The target was a DUF3168 domain-containing protein from Actinoplanes.

Target sequence: MDYSAIAAGLAAAAAGCTYPGPDGTPRHLLAHGWAPEHVDPPSFEVGEIAIDGDQSFSDDTGSAIETGLITCRVYVARSGAAEAAHELLRLLLRSHGPSSIKAALEADRTLGGVVDALVVERRTGYGMYDVAGVTYYGARFEVRVWGRSG

Starting minibinder sequence: QRYSPRDKLPSSLNLELDGRKMTLTPNLIRFFLTLARNNGVIEEDVFEDDDDDFDEDEDEVVEFDYSEEEIKAILKKNTPHIVSYMEKFQSQ

In silico complex, binder last:
Amino acid sequence: MDYSAIAAGLAAAAAGCTYPGPDGTPRHLLAHGWAPEHVDPPSFEVGEIAIDGDQSFSDDTGSAIETGLITCRVYVARSGAAEAAHELLRLLLRSHGPSSIKAALEADRTLGGVVDALVVERRTGYGMYDVAGVTYYGARFEVRVWGRSG
Amino acid sequence: QRYSPRDKLPSSLNLELDGRKMTLTPNLIRFFLTLARNNGVIEEDVFEDDDDDFDEDEDEVVEFDYSEEEIKAILKKNTPHIVSYMEKFQSQ
Repeated sequence: MDYSAIAAGLAAAAAGCTYPGPDGTPRHLLAHGWAPEHVDPPSFEVGEIAIDGDQSFSDDTGSAIETGLITCRVYVARSGAAEAAHELLRLLLRSHGPSSIKAALEADRTLGGVVDALVVERRTGYGMYDVAGVTYYGARFEVRVWGRSG
Repeated sequence: QRYSPRDKLPSSLNLELDGRKMTLTPNLIRFFLTLARNNGVIEEDVFEDDDDDFDEDEDEVVEFDYSEEEIKAILKKNTPHIVSYMEKFQSQ
């Protein structure tokens, strides 16, 4: 699978997610296909990629299906009222709606043909994250992808 | 292990699709069930109205809670898409 294209596709998909800004006007989630050195929250990043195995179909196929697990992260600022920060993070963690990162990532379950299937397999790790000496509230999204090995 | 009971897929599944015998691992079972869901063979929205609160203390994991017989039935119903996918592996 083309993991550079997958990372870019996941970031583009996450950027379709919206959240209420300080004035209530919808804003698009800032998203990167990599982990930036400095975070500008609320933001999404594609992190670690693990090749989790491959399988041949029986008989004469020269190729296998490959599966990968991609860890993505979301951050929200701790500045301001802590209650508002947690409300925003929970909103981004919903299963459905315009602010659901899961729904945004799954909106095109082939990422325009870059993968054969995609699912947000797990939402986990709600808590605090230290990035370059700054602490954020955040969570992880474990994205399972399947495609041809190659 | 702290994973959900939802990971109770068979360790292997023998089936025949379009005259092809195959043995599926849990990862391939999960893949083909995901394809069936994406192709509308499995209903995915029946149980998720507006009551989807994230539990901070628990992971939320995609689950397939089907018996081996139900899995075979779902995959047999999704045979056209599975066969089409396998033909891509043969570079045709």

All structures and binding outcomes described here were predicted by computation, and none was measured experimentally.

The first mutant changed binder leucine 28 to isoleucine, in the first helix, where the leucine lay against target Gln55, Phe57 and Ile65. Predicted binding was essentially preserved, and the starting design remained the current lead. Isoleucine gave up Gln55 but kept both hydrophobic partners, which may explain the tolerance.

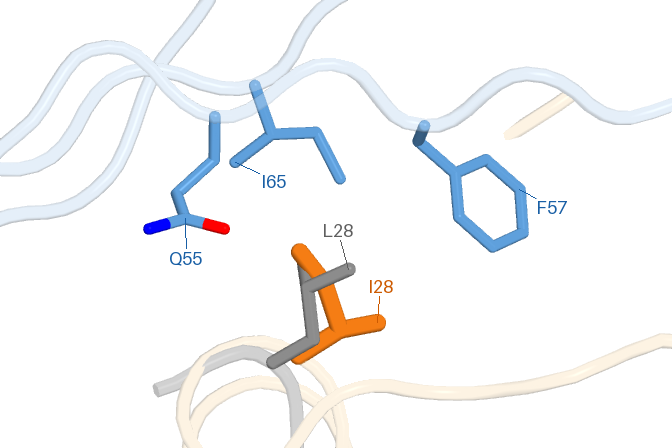
Leucine 28 to isoleucine near target Gln55, Phe57 and Ile65, with the old side chain gray, the new one orange and target residues blue. Each close-up shows one of several predicted models, with close polar atoms joined by dashes; the text counts only contacts that most of the models share.

Two loop replacements were evaluated together: glutamate 44 to aspartate and valine 62 to leucine. Glu44 formed a salt bridge with target Arg109, while Val62 had no consistent partner. The pair helped predicted binding and became the current lead. Asp44 kept the bridge, Leu62 packed against target Val119 and Glu121 and formed a backbone-to-backbone hydrogen bond with the latter, and binder Val61 met target Arg122. Closer pairing with this target strand was a plausible cause, although neither replacement was tested alone.

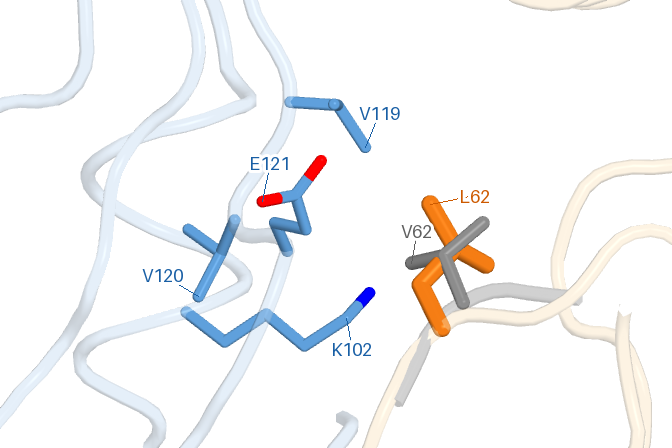
Valine 62 to leucine, with target Val119, Val120 and Glu121.

Phenylalanine 31 to isoleucine was combined with asparagine 38 to glycine in the first helix. Phe31 contacted target Ile65, Asp116, Ala117 and Trp146, and Asn38 rested on target Arg109. This mutant underperformed the current lead in the predictions. Ile31 retained only Trp146, Gly38 scarcely reached Arg109, and the binder shifted on the target. Lost aromatic coverage, the helix-weakening tendency of glycine, or both could have been responsible.

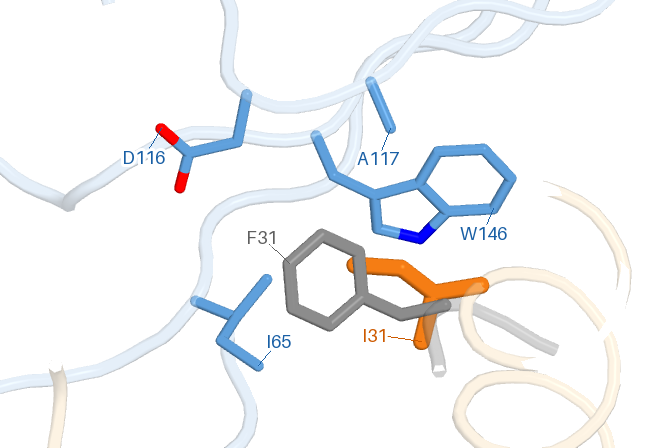
Phenylalanine 31 to isoleucine, with target Ile65, Asp116, Ala117 and Trp146.

Next came phenylalanine 54 to leucine with methionine 86 to serine. Phe54, in a loop, lay against target Leu93, Arg123 and Tyr126, and Met86, in the second helix, against target Phe57. Modelled binding was reduced. Leu54 gained a backbone hydrogen bond to target Arg90 but lost Tyr126. Ser86 still touched Phe57, yet binder Leu28, Tyr85 and Phe89 no longer did, suggesting that packing had loosened at both sites.

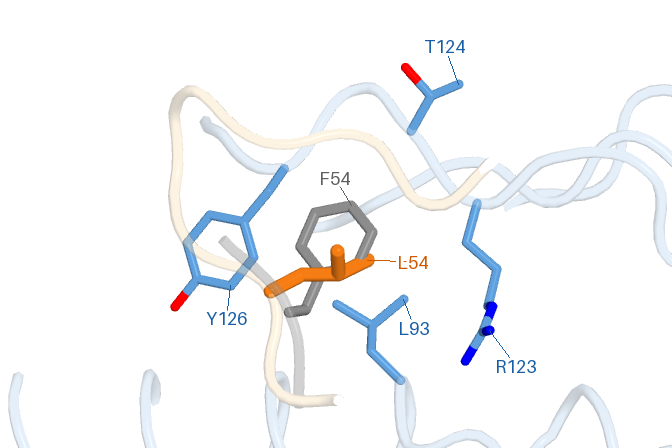
Phenylalanine 54 to leucine, with target Leu93, Arg123 and Tyr126.

Methionine 22 to isoleucine altered a strand residue with no regular target contact, while the accompanying leucine 62 to alanine altered the residue paired with target Val119 and Glu121. The computed verdict was unfavorable. Ile22 only grazed target Phe57, and Ala62 lost both packing and hydrogen bond. Binder Glu60 also lost its backbone pairing with target Arg123, so a large side chain at 62 may have helped hold this stretch in place.

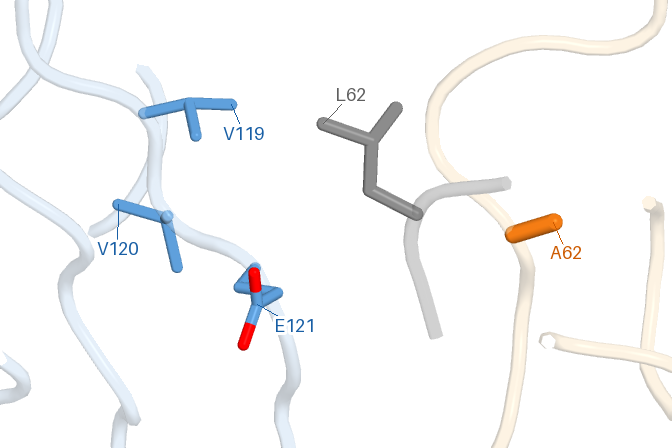
Leucine 62 to alanine, with target Val119, Val120 and Glu121.

Another mutant carried phenylalanine 32 to histidine and serine 91 to lysine. Phe32, in the first helix, touched target Phe57, whereas the loop residue Ser91 had no stable partner. Predicted binding was severely impaired. His32 still met Phe57 and Lys91 remained unengaged, so their contacts did not account for so large a loss. A polar ring may have suited this hydrophobic cluster poorly, but its effect was not isolated.

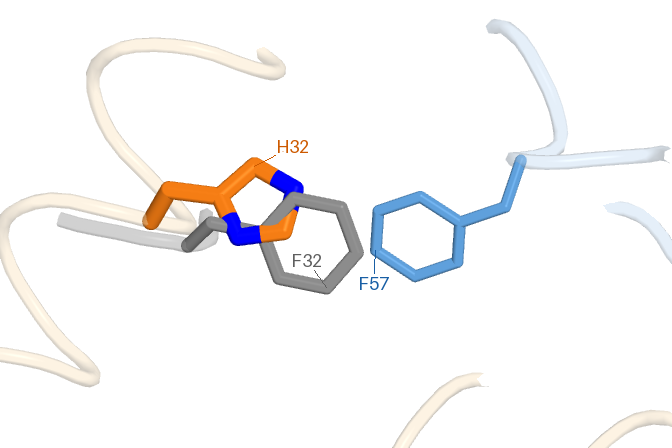
Phenylalanine 32 to histidine, with target Phe57.

Aspartate 49 to tryptophan was evaluated at a loop position that only brushed target Ser95 and His96. It helped predicted binding and was carried forward into the current lead. Trp49 packed against target Lys102 and Glu121, and its backbone hydrogen-bonded to target Ser95. Binder Phe47 gained a backbone hydrogen bond to Lys102, and binder Asp51 a salt bridge with target Arg94. The broad indole ring probably anchored this acidic loop by covering the nonpolar stems of charged target side chains.

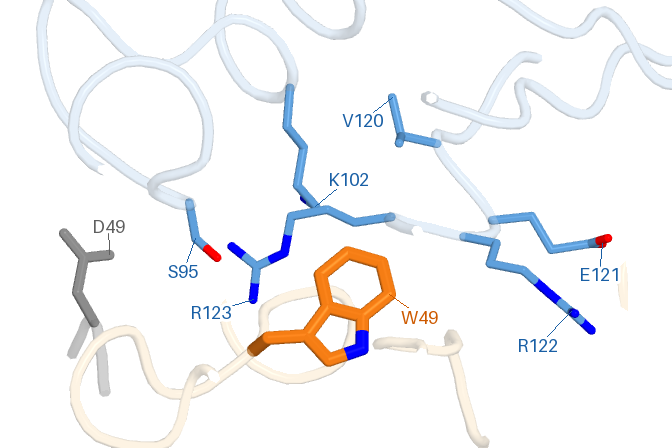
Aspartate 49 to tryptophan, with the old binder laid onto the new pose, near target Ser95, Lys102, Val120 and Glu121.

Aspartate 59 to alanine changed a loop residue that formed a salt bridge with target Arg122 and a hydrogen bond with target Thr124, packing against both. With alanine in place, the binder was predicted to underperform the current lead. Ala59 made only glancing contact with target Arg123 and Thr124, and the pose moved. A methyl group can supply neither polar interaction, so the carboxylate had likely helped position the loop.

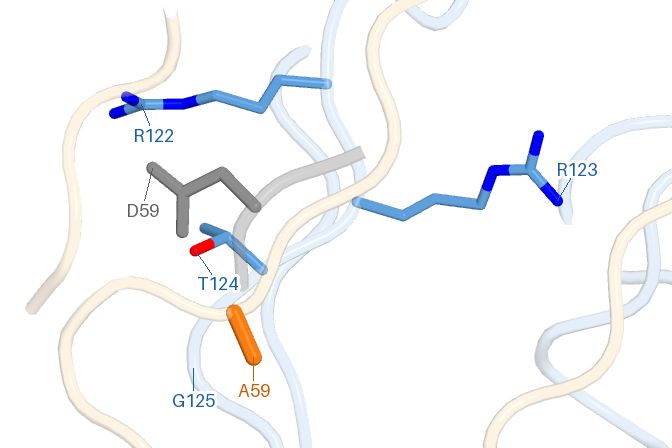
Aspartate 59 to alanine, with target Arg122, Arg123 and Thr124.

Lysine 21 to histidine was paired with tryptophan 49 to glutamate. Lys21, in a strand, had no persistent target contact, while Trp49 engaged target Ser95, Lys102 and Glu121. Computed binding declined. Neither new residue held on to the target, and binder Phe47 lost target Lys102 and Val119. Removal of the ring was the likelier cause, since glutamate, like the original aspartate, found little purchase despite the basic residues nearby.

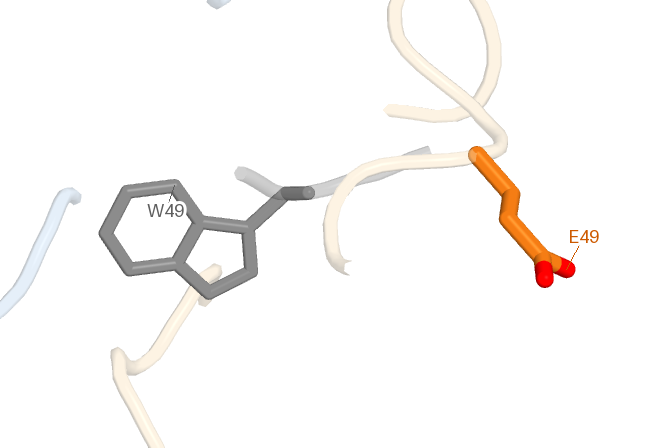
Tryptophan 49 to glutamate, with the old binder laid onto the new pose and no target residue close enough to be drawn.

Threonine 23 to leucine and threonine 25 to leucine were made together. The strand residue Thr23 had no lasting partner, and the loop residue Thr25 touched and hydrogen-bonded to target Gln55. The predicted verdict was unfavorable. Both leucines formed backbone hydrogen bonds to Gln55, and Leu25 also packed against it, so the local contacts offered no clear explanation. Farther away, binder Arg37 and Phe47 lost target contacts.

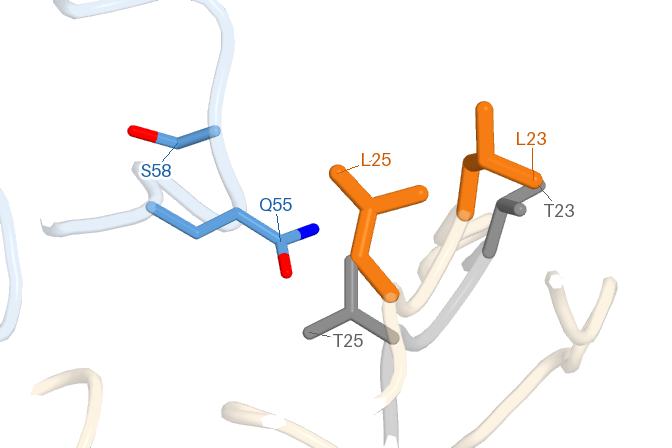
Threonine 25 to leucine and threonine 23 to leucine, with target Gln55 and Ser58.

Threonine 34 to glutamate and methionine 86 to phenylalanine changed helical residues resting on target Trp146 and Phe57, respectively. Modelled binding was impaired. Both contacts survived, and Glu34 added target Val119 and a salt bridge with target Arg109. However, binder Arg37 lost its packing against Arg109 and its salt bridge with target Glu106. The glutamate may have disturbed this charge network, or Phe86 may have fitted less well than methionine.

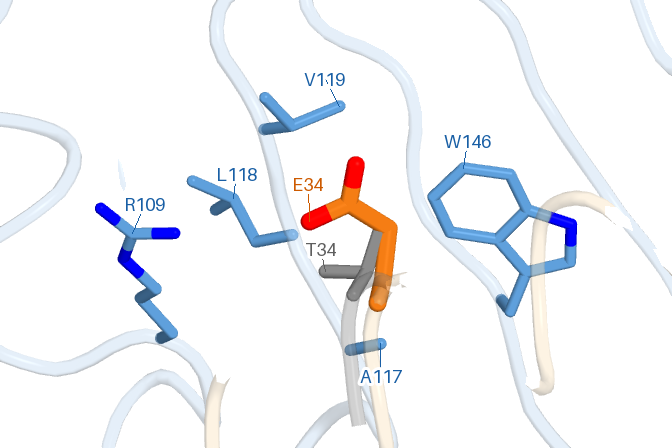
Threonine 34 to glutamate, with target Arg109, Val119 and Trp146.

Threonine 23 to glutamine was evaluated alone, at the strand position that lacked a target partner. It hurt predicted binding, although Gln23 was equally unengaged. Binder Arg37 and Phe47 again lost contacts, but these losses recurred in unrelated mutants and explained little. Threonine favors strand conformations, so it may have supported the binder's fold better than leucine or glutamine.

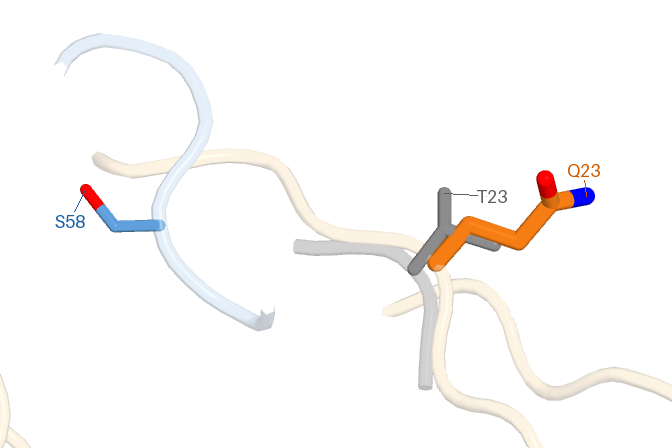
Threonine 23 to glutamine, with target Ser58.

Methionine 86 to isoleucine revisited the second-helix residue lying against target Phe57. This mutant was predicted to outperform the current lead and replaced it. Ile86 kept the same partner, while elsewhere binder Arg37 and Trp49 gained hydrogen bonds to the backbones of target Leu118 and Leu93, respectively. The local contact did not explain the gain, though a compact, less flexible hydrophobic side chain may have seated the helix better.

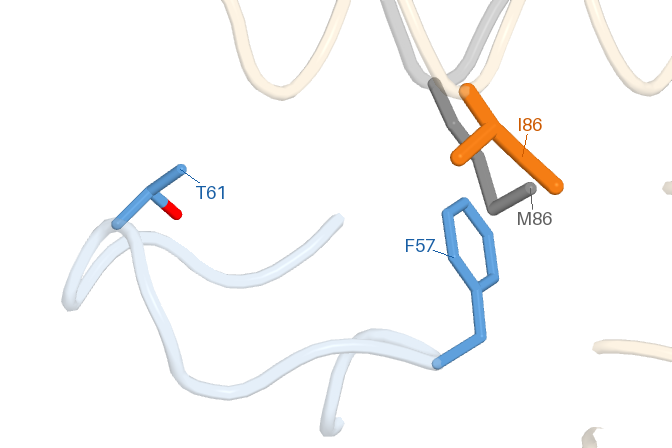
Methionine 86 to isoleucine, with target Phe57 and Thr61.

Leucine 28 to isoleucine was then repeated in this background, where the leucine touched only target Phe57. Predicted binding was about unchanged, and leucine was retained. Ile28 contacted both Phe57 and target Gln55, again suggesting that either isomer could serve here.

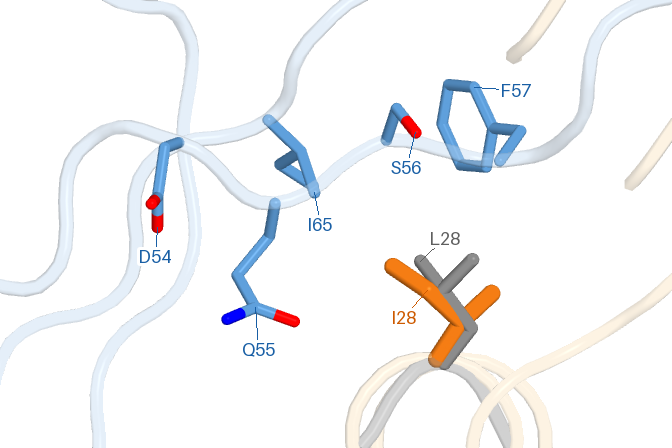
Leucine 28 to isoleucine, with target Gln55, Phe57 and Ile65.

Tryptophan 49 to arginine was combined with glutamate 56 to isoleucine in the same loop. Trp49 by then lay among target Ser95, Lys102, Val120, Arg122 and Arg123, while Glu56 formed a salt bridge with target Arg90 and touched target Tyr126. The computed verdict was unfavorable. Arg49 merely skimmed Ser95, and Ile56 kept Tyr126 without the bridge. Both replacements made the loop less negative against a basic surface, which probably compounded the loss of the ring.

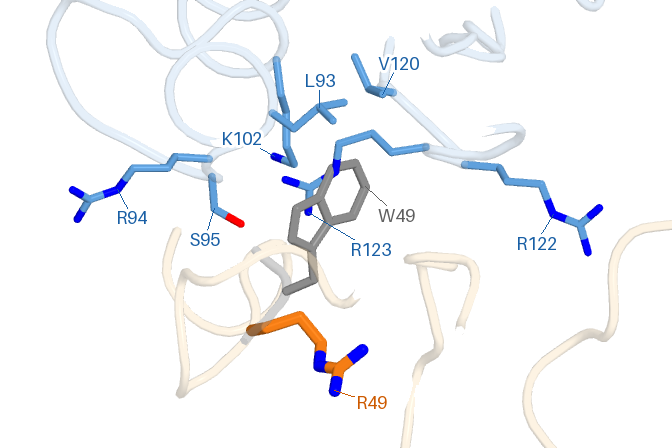
Tryptophan 49 to arginine, with target Ser95, Lys102, Val120, Arg122 and Arg123.

Glutamate 48 to lysine and phenylalanine 54 to alanine also fell in this loop. Glu48 rested on target Ser95 and His96, and Phe54 on target Arg90, Leu93, Arg123 and Tyr126. Predicted binding was greatly impaired. Lys48 had no steady partner, and Ala54 kept only a faint contact with Arg90. Losing an aromatic anchor and reversing a charge could each have contributed.

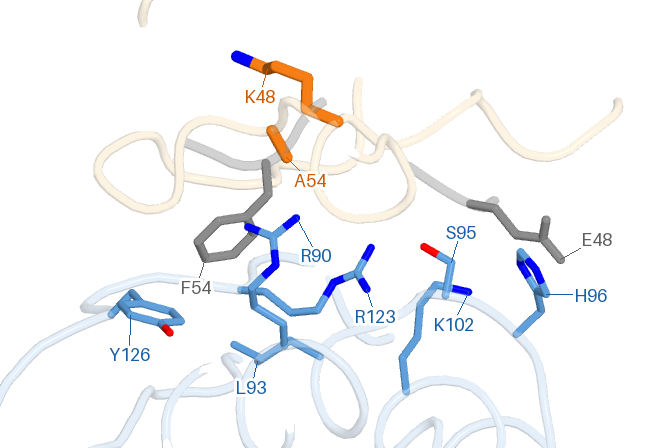
Phenylalanine 54 to alanine and glutamate 48 to lysine, with target Arg90, Leu93, Ser95, His96, Arg123 and Tyr126.

Leucine 35 to alanine was evaluated with leucine 62 to phenylalanine. Leu35, in the first helix, lightly touched target Asp116 and Ala117, while Leu62 paired with target Val119 and Glu121. The combination hurt predicted binding badly. Phe62 preserved the packing and backbone hydrogen bond, but Ala35 lost contact, and nearby binder Arg37 lost target Arg109 and Leu118. Leu35 may have supported the binder's own packing, although a poor fit of Phe62 could not be excluded.

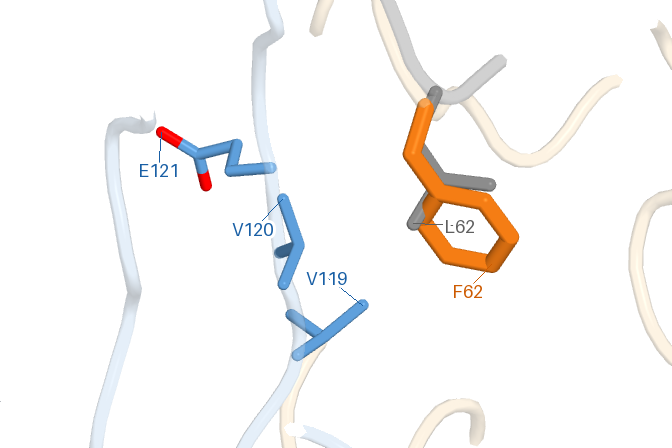
Leucine 62 to phenylalanine, with target Val119, Val120 and Glu121.

Leucine 35 to histidine changed only the residue at the edge of target Asp116 and Ala117. The mutant underperformed the current lead in the predictions. His35 made no consistent target contact. Because so little interface was lost, the result suggested that leucine's hydrophobic bulk had a structural role that neither histidine nor alanine could fill.

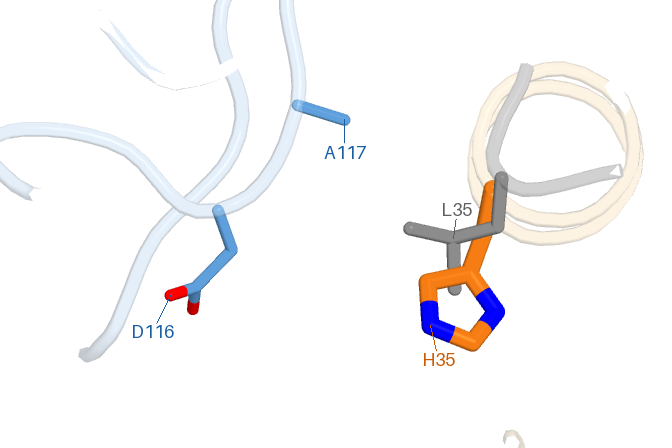
Leucine 35 to histidine, with target Asp116 and Ala117.

The best design overall carried glutamate 44 to aspartate, aspartate 49 to tryptophan, valine 62 to leucine and methionine 86 to isoleucine. It was predicted to bind far better than the starting design, with a confidently modelled interface.

Final sequence: QRYSPRDKLPSSLNLELDGRKMTLTPNLIRFFLTLARNNGVIEDDVFEWDDDDFDEDEDEVLEFDYSEEEIKAILKKNTPHIVSYIEKFQSQ

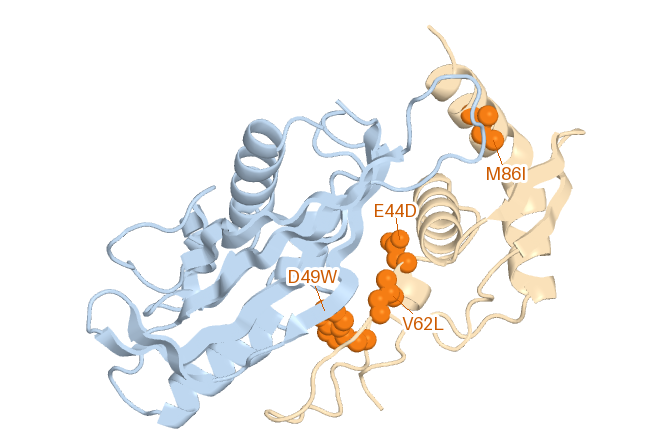
The whole final complex, with the target pale blue, the binder pale orange and side chains that differ from the start as orange spheres.

Taken together, the predictions favored a binder that covered two regions of this target. The largely hydrophobic surface around target Phe57, Ile65 and Trp146 was served by binder Phe31, Phe32, Tyr85 and Phe89, with leucine or isoleucine at 28 and isoleucine at 86. The more basic surface spanning target Arg90 to Tyr126 favored loops combining large anchors with acidic residues. Binder Trp49 and Phe54 supplied aromatic packing, and Leu62 and Glu60 paired their backbones with the target strand. Binder Asp44, Asp51, Glu56 and Asp59 met target Arg109, Arg94, Arg90 and Arg122, respectively.

The predictions disfavored removing the carboxylate at binder position 59 and replacing Thr23 or Leu35, even though those two had little or no target contact. They also argued against smaller or more polar residues at 31, 32, 49, 54 and 62, and against added positive charge in the acidic loop, although that evidence came largely from paired replacements.